User: The target's only tryptophan sits in a helix at the binding site, among lysines, glutamates, a tyrosine and a leucine. The protein is a TonB C-terminal domain-containing protein from Bacteroidota, possibly just one domain of it, and its partner is a 68-residue minibinder.

Target: MKNITKTILMSLILFLSISANAQKTPYYNTQEQAIEAAYIAFDNEMNSGELKEWATSKGIKGSYTFDITIGGKKGEVYTVSTIERSEDGEIGHQNSLKNYVKLMRMPFKLPKDRSYKFRYEFKF

Starting binder: EEEEEEEGDLFNLDEEEYAALSPEDRERLEEYRRLLREAPKEERGKIRREMKEFMRKVMKKYIRALAQ

The predicted pose of the binder on its target:
Amino acid sequence: MKNITKTILMSLILFLSISANAQKTPYYNTQEQAIEAAYIAFDNEMNSGELKEWATSKGIKGSYTFDITIGGKKGEVYTVSTIERSEDGEIGHQNSLKNYVKLMRMPFKLPKDRSYKFRYEFKF
Amino acid sequence: EEEEEEEGDLFNLDEEEYAALSPEDRERLEEYRRLLREAPKEERGKIRREMKEFMRKVMKKYIRALAQ
Repeated sequence: MKNITKTILMSLILFLSISANAQKTPYYNTQEQAIEAAYIAFDNEMNSGELKEWATSKGIKGSYTFDITIGGKKGEVYTVSTIERSEDGEIGHQNSLKNYVKLMRMPFKLPKDRSYKFRYEFKF
Repeated sequence: EEEEEEEGDLFNLDEEEYAALSPEDRERLEEYRRLLREAPKEERGKIRREMKEFMRKVMKKYIRALAQ
């Protein structure tokens, strides 16, 4: 076994291990904790996450306010309901954003027998 | 929005998103839509969860391609 091969393999394992360790997932079992964590998660996505990058590439403009329900051990998004769309917003962008949010998972675990609802405004 | 509550989970794709699916993935999406129409009500929950996982995988690839 050559040292170069072991070095490359060790680097890949370290990268995977860092990703796995970064995925150690908090558990929140109160409404206040769950909603606070959800706001932080969406703010992170809007500031520097995949959601921001996707929305920019899609050309999404305007602001969109949804009621979002989350729950479960996988941090699922159960429902996304439209509350408001700004004048410069577009229905097609709203629908695409709703699909994106429906497919998200929160970076934390929640009880499977409860759901938590919060309102969030996406500004682009 | 709240038709049968379950209808809102069918993922209405726009033309660009649908066109970006491979023919195989489009066929699978249409098969999930068919299964939801035909299955007994007690089986629809499982089918929706499977469809959601399928859509998550397919759309993740599309979203990455758009971002870079």

How do they fit together?

Expert: Every structure and binding effect here is a prediction, with no binder made or tested. The binder's opening loop and first helix meet target Lys58 and the helix running from Asn95 to Leu103. Its third helix stretches from target Glu76 and Arg105, past Leu103, to Trp54.

User: What does Lys52→Leu do? This third-helix lysine forms a salt bridge with target Glu76 and a hydrogen bond to the Val77 backbone.

Expert: The candidate is expected to be a much weaker binder than the start. No reliable pose emerges, probably because leucine can make neither polar interaction.

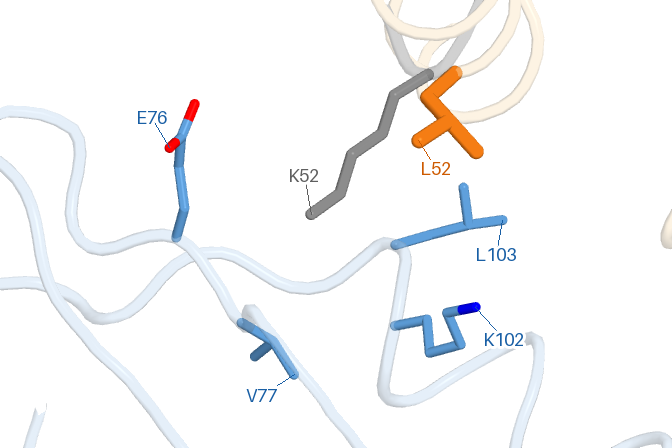
Lys52→Leu near target Glu76, Val77, Lys102 and Leu103, with the old side chain gray, the new one orange and target residues blue. The close-ups each come from a single predicted structure, whose polar contacts are dashed; some don't hold up in repeat predictions, and the text doesn't count them.

User: And Arg56→Asp? This third-helix arginine hydrogen-bonds to the backbone of target Leu103 and lies against both Leu103 and the similarly charged Arg105.

Expert: Much weaker binding is expected, with no dependable pose. Aspartate might complement Arg105, but it is short and cannot donate that hydrogen bond, which may matter more.

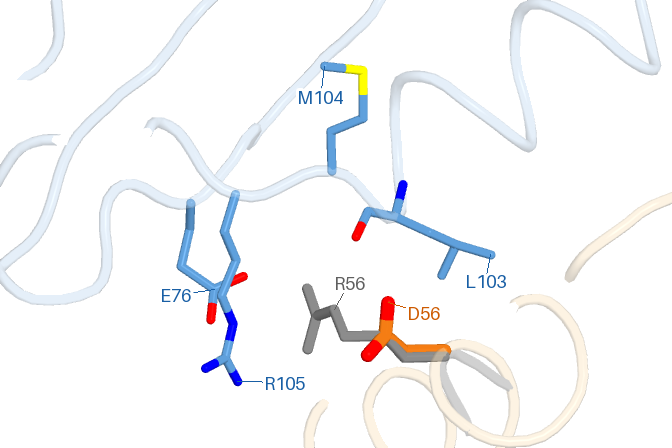
Arg56→Asp laid onto the earlier pose, with target Glu76, Leu103, Met104 and Arg105.

User: What about Tyr62→Arg, where the third-helix tyrosine only grazes target Lys58?

Expert: This is expected to be a weaker binder, and its placement is uncertain. A positive charge near Lys58 may be unfavorable, though such a faint original contact explains little.

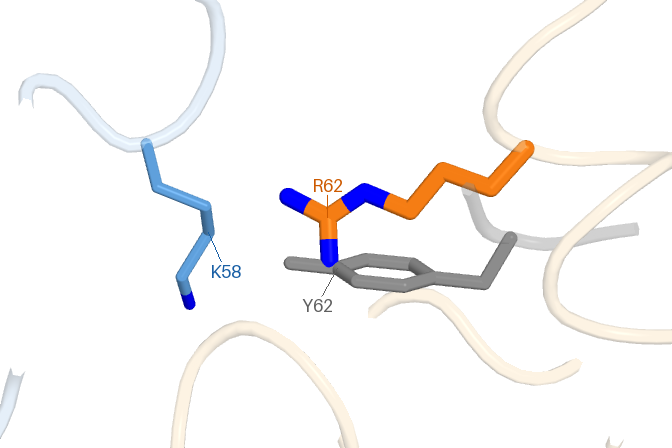
Tyr62→Arg beside target Lys58.

User: How does Glu16→Lys + Glu53→Asp fare? Binder Glu16, in the first helix, pairs with target Lys58. Binder Glu53, in the third, pairs with target Arg105 and sits near the negative Glu76.

Expert: The pair is expected to weaken binding and yields no convincing pose. Reversing a charge and shortening an acid could each cost a salt bridge, but their effects cannot be separated.

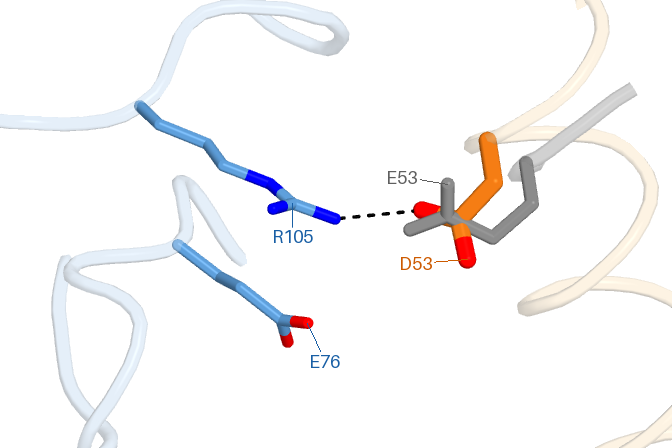
Glu53→Asp with target Glu76 and Arg105.

User: What of Glu1→Asp + Lys60→Arg? Neither the binder's first residue nor this third-helix lysine has a steady target contact.

Expert: Expected to be a stronger binder, this becomes the best design so far. Arg60 forms a salt bridge with target Glu50, binder Ile63 now also rests on Glu50, and Asp1 stays free. Arginine's longer reach is a plausible cause, although neither mutation is tried alone.

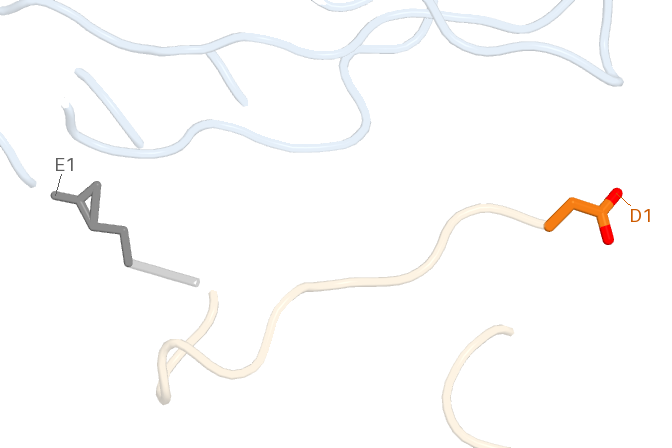
Glu1→Asp, with the old binder laid onto the new pose and no target residue close enough to draw.

User: Building on that, what does Leu13→Thr + Asp14→Ile do? In the opening loop, Leu13 brushes target Asn99, while Asp14 makes a salt bridge to Lys58 and a hydrogen bond to Ser96.

Expert: It is expected to be a far weaker binder than the best design so far, without a trustworthy pose. Isoleucine cannot replace the aspartate's polar bonds, though the threonine may contribute too.

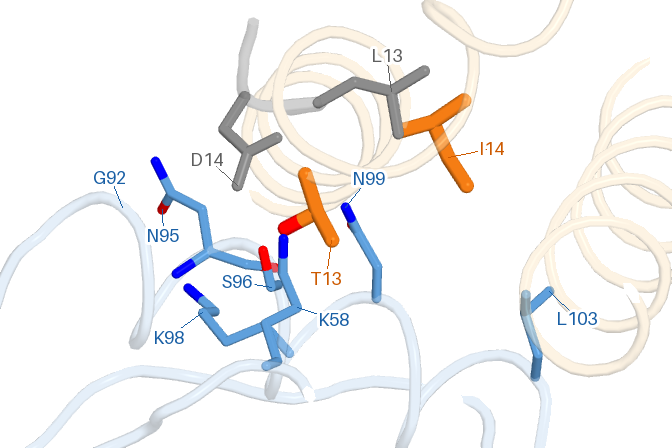
Leu13→Thr + Asp14→Ile laid onto the earlier pose, with target residues including Lys58, Ser96 and Asn99.

User: And Leu10→Pro? This loop residue hydrogen-bonds through its backbone to target Lys102.

Expert: Weaker binding is expected. The hydrogen bond survives, so the contacts don't explain the result. Proline may constrain the loop awkwardly.

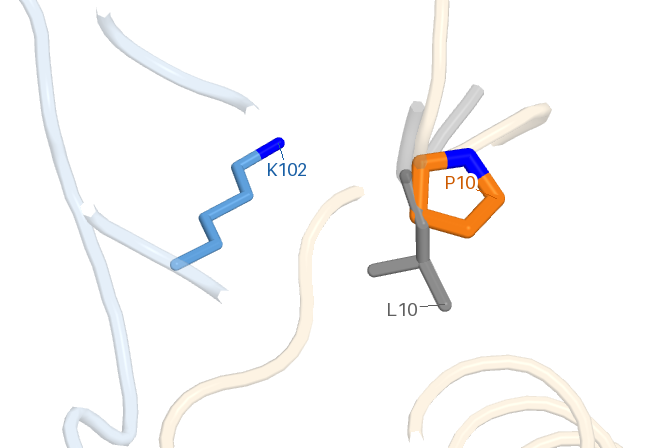
Leu10→Pro beside target Lys102.

User: Asp14→Glu keeps the charge of the residue that bonds to target Lys58 and Ser96. What happens?

Expert: The candidate is expected to be a weaker binder. Glu14 rests against target Gly92 and makes neither bond, while binder Ile63 loses touch with Glu50. Length seems to matter here as well as charge.

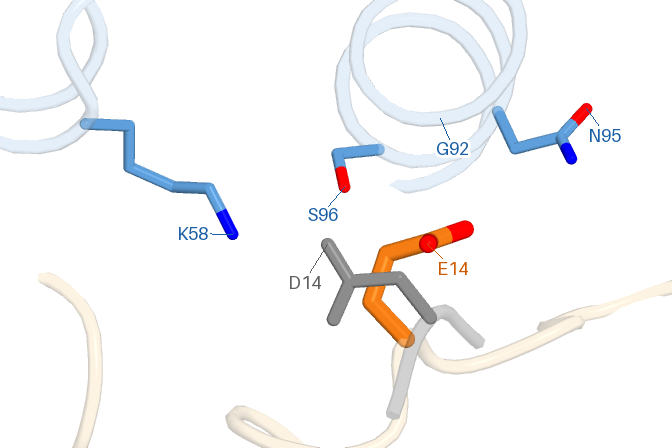
Asp14→Glu with target Lys58, Gly92, Asn95 and Ser96.

User: What about Glu16→His, at the first-helix salt bridge to target Lys58?

Expert: A much weaker binder is expected, and no pose is well supported. Histidine is mostly neutral, so this result and the earlier one with lysine both suggest that position 16 needs its negative charge.

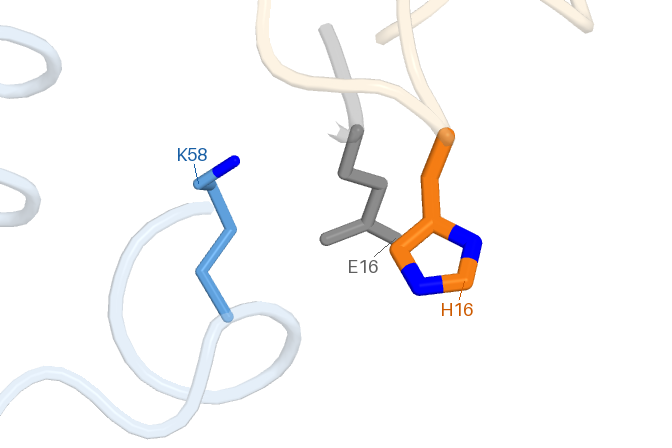
Glu16→His beside target Lys58.

User: How does Arg56→Gln do? In the best design so far, the arginine pairs with target Glu76 as well as contacting Leu103 and Arg105.

Expert: It is expected to bind much more weakly, with no reliable placement. Glutamine can donate hydrogen bonds but, like aspartate, lacks arginine's reach and positive charge. These apparently outweigh any repulsion from Arg105.

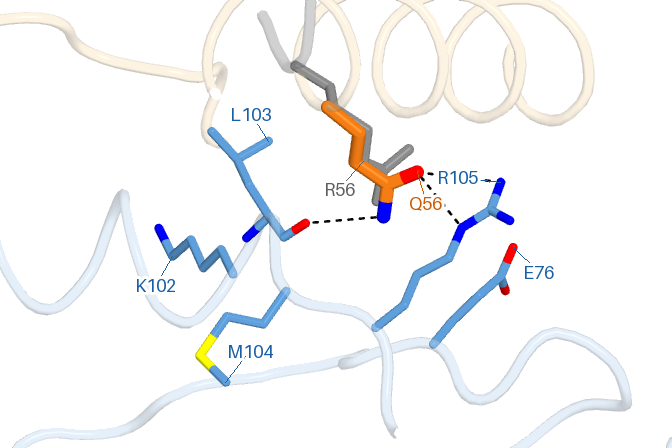
Arg56→Gln with target Glu76, Lys102, Leu103, Met104 and Arg105.

User: And Tyr62→Asp? The tyrosine now lightly touches target Trp54 and Lys58.

Expert: This is expected to be a far weaker binder, again lacking a credible pose. Since either charge fares poorly here, the aromatic ring may help shield the interface or support the binder's fold.

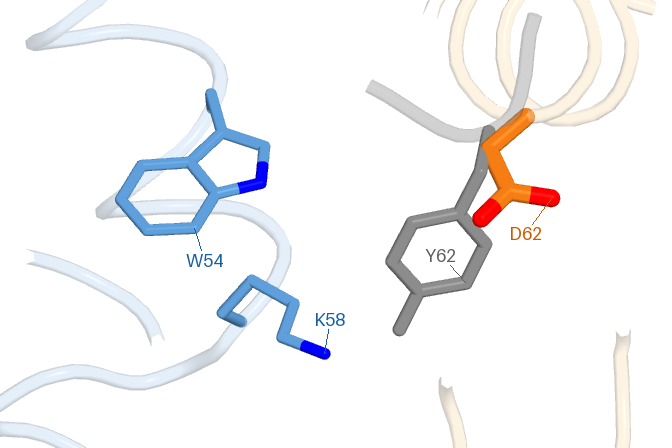
Tyr62→Asp near target Trp54 and Lys58.

User: What does Asp14→Trp + Arg64→Tyr do? Asp14 bonds to target Lys58 and Ser96, and third-helix Arg64 just reaches Glu50.

Expert: Much weaker binding is expected, and the pose is unresolved. A bulky ring replacing the small acid is a likely cause, consistent with the other changes at 14, but the tyrosine's share is unknown.

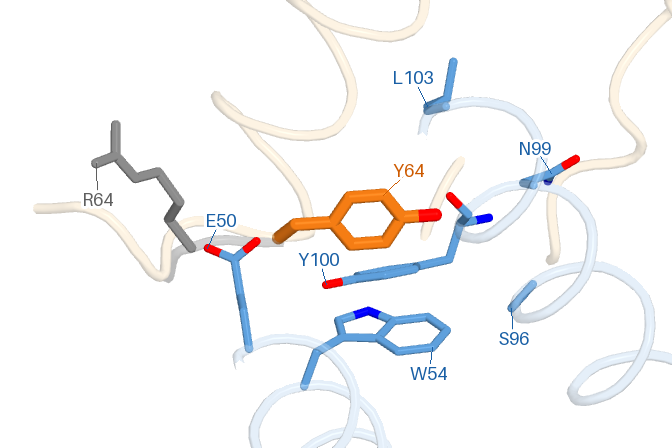
Arg64→Tyr laid onto the earlier pose, with target residues including Glu50, Trp54 and Tyr100.

User: What about Ile63→Leu? This third-helix isoleucine nestles against target Glu50, Trp54 and Tyr100.

Expert: The prediction is a weaker binder. Leu63 keeps Trp54 and Tyr100 but loses Glu50, and the pose shifts. Binder Asp9 gains a salt bridge to target Lys102, Met59 reaches Tyr100 and Tyr62 settles on Trp54, while Leu66 loses its backbone hydrogen bond to Ser57. The spot may prefer a side chain that branches near the backbone, as isoleucine does.

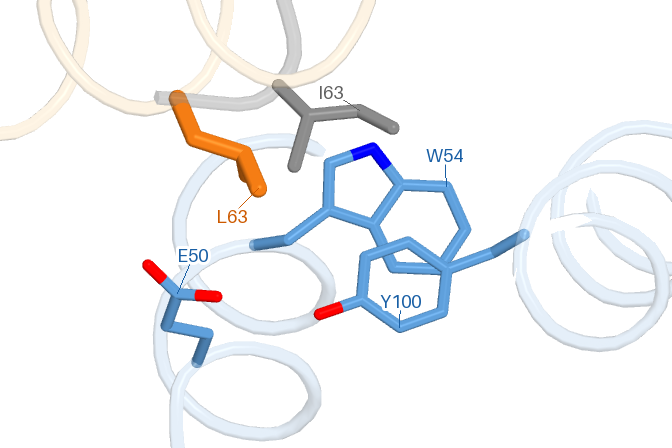
Ile63→Leu with target Glu50, Trp54 and Tyr100.

User: And Glu2→His + Glu17→Arg? Glu2, in the loop, skims target Tyr78. First-helix Glu17 lies against Lys58, pairs with its charge and hydrogen-bonds to Ser96.

Expert: The candidate is expected to be a much weaker binder, with no settled pose. Arginine probably turns attraction to Lys58 into repulsion, though the histidine cannot be ruled out.

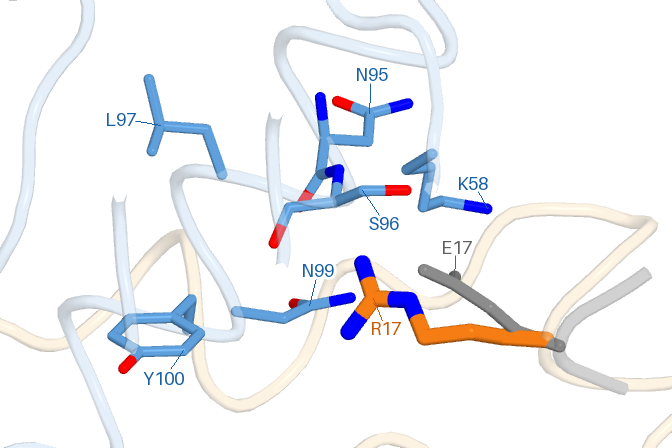
Glu17→Arg laid onto the earlier pose, with target residues including Lys58 and Ser96.

User: How does Phe11→Tyr + Leu13→Glu fare? In the loop, Phe11 sits against target Asn99, Lys102 and Leu103, and Leu13 has only a glancing contact with Asn99.

Expert: Binding is expected to be far weaker, and no dependable pose is found. Both mutations make hydrophobic side chains more polar, and either could disturb how the loop packs.

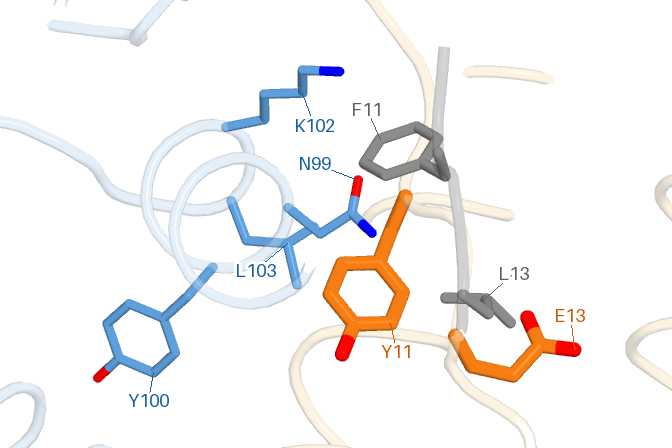
Phe11→Tyr + Leu13→Glu with target Asn99, Tyr100, Lys102 and Leu103.

User: What does Asn12→Ile do? This loop asparagine rests on target Asn95 and hydrogen-bonds through its backbone to Asn99.

Expert: It is expected to be a much stronger binder and becomes the best design so far. Ile12 makes the same contacts, so they don't account for the gain. Its branched, nonpolar side chain may steady the loop or cover Asn95 more snugly.

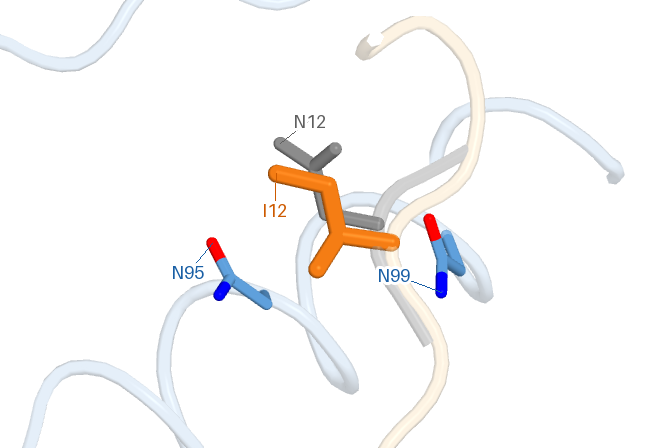
Asn12→Ile with target Asn95 and Asn99.

User: From there, what about Met59→Trp + Ile63→Val? In the third helix, Met59 touches target Leu103, and Ile63 touches Glu50, Trp54 and Tyr100.

Expert: Stronger binding is expected, making this the best design so far. Trp59 spans target Trp54, Asn99, Tyr100 and Leu103, and Val63 retains the isoleucine's contacts, although binder Lys52 loses its salt bridge to Glu76. The large ring plausibly fills a hydrophobic hollow while the smaller valine leaves it room, but neither mutation is isolated.

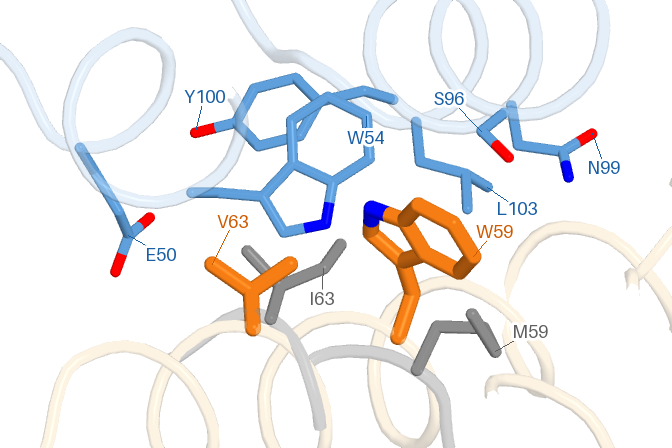
Met59→Trp + Ile63→Val with target residues including Glu50, Trp54, Asn99, Tyr100 and Leu103.

User: And Ala67→Leu? This alanine, at the end of the third helix, hardly reaches target Glu53.

Expert: The candidate is expected to be a stronger binder and takes over as the best design so far. Leu67 lies against target Glu53, probably along the nonpolar part of its side chain. That seems to outweigh the loss of binder Arg64's salt bridge to Glu50 and Leu66's contact with Lys58.

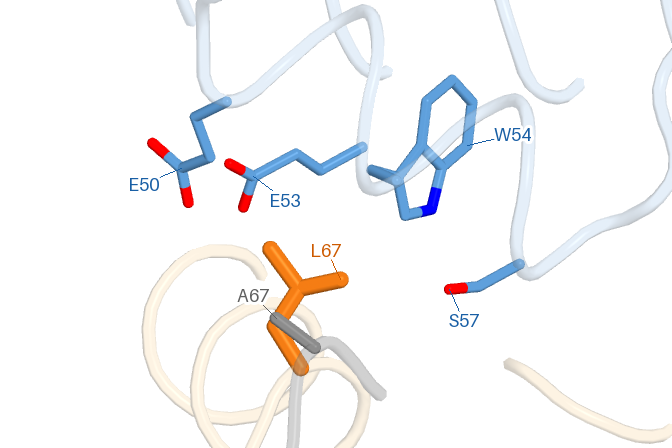
Ala67→Leu with target Glu50, Glu53, Trp54 and Ser57.

User: What does Phe11→Met + Leu66→Ile do? Phe11 contacts target Asn99, Lys102 and Leu103, and third-helix Leu66 leans on Ser57.

Expert: A weaker binder is expected. Met11 has no lasting target contact and Ile66 only brushes Trp54 and Ser57, though binder Tyr62 gains packing on Trp54. Losing the flat phenyl ring may be the main cost, but both positions loosen.

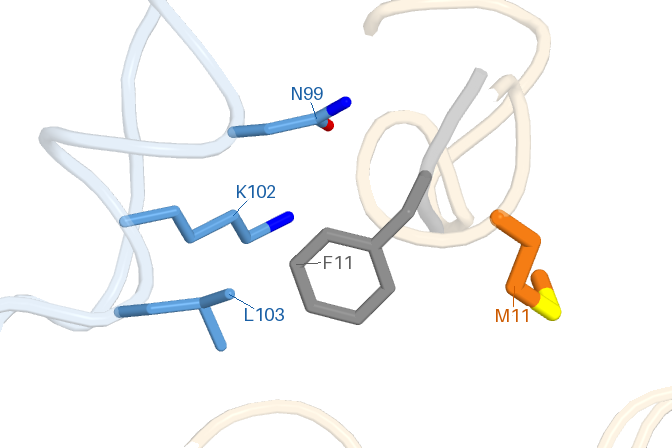
Phe11→Met with target Asn99, Lys102 and Leu103.

User: Which design comes out best overall?

Expert: The one carrying Glu1→Asp + Asn12→Ile + Met59→Trp + Lys60→Arg + Ile63→Val + Ala67→Leu. It is expected to be a much stronger binder than the start, and its interface is predicted with confidence.

Final binder: DEEEEEEGDLFILDEEEYAALSPEDRERLEEYRRLLREAPKEERGKIRREMKEFMRKVWRKYVRALLQ

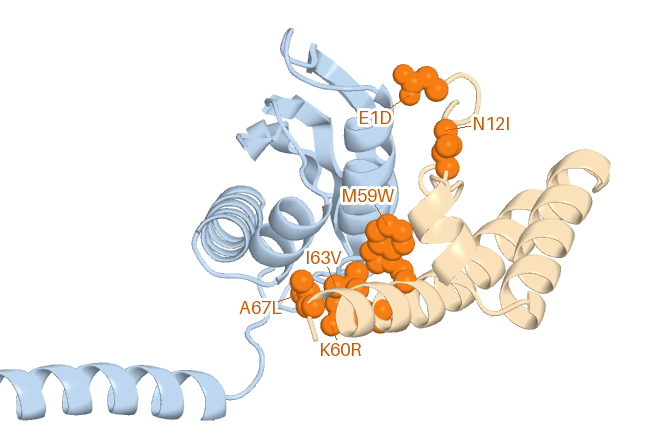
The whole final complex, with the target pale blue, the binder pale orange and side chains that differ from the start as orange spheres.

User: So what does this target want from a binder?

Expert: The predictions favor a hydrophobic center over target Trp54, Tyr100 and Leu103, covered by binder Trp59, Val63 and Met55, with Tyr62 hydrogen-bonding to Trp54. Phe11 adjoins it from the loop. Nonpolar side chains also suit the edges, with Ile12 on target Asn95 and Leu67 on target Glu53.

Around that center, they favor well-placed charges. Target Lys58 takes acids at binder positions 14, 16 and 17, specifically a short aspartate at 14. Long, positive side chains at 52 and 56 reach the backbone of target Val77 and Leu103, while binder Glu53 pairs with target Arg105 and Arg60 with target Glu50.

They disfavor removing or reversing the acids around Lys58, trading Lys52 for leucine, shortening Arg56, and putting a charge at 62 or proline at 10. Phe11 looks best left alone, although it is only changed alongside other mutations. Even similar residues, such as glutamate at 14 or leucine at 63, are expected to weaken binding, so shape appears to count as well as chemistry.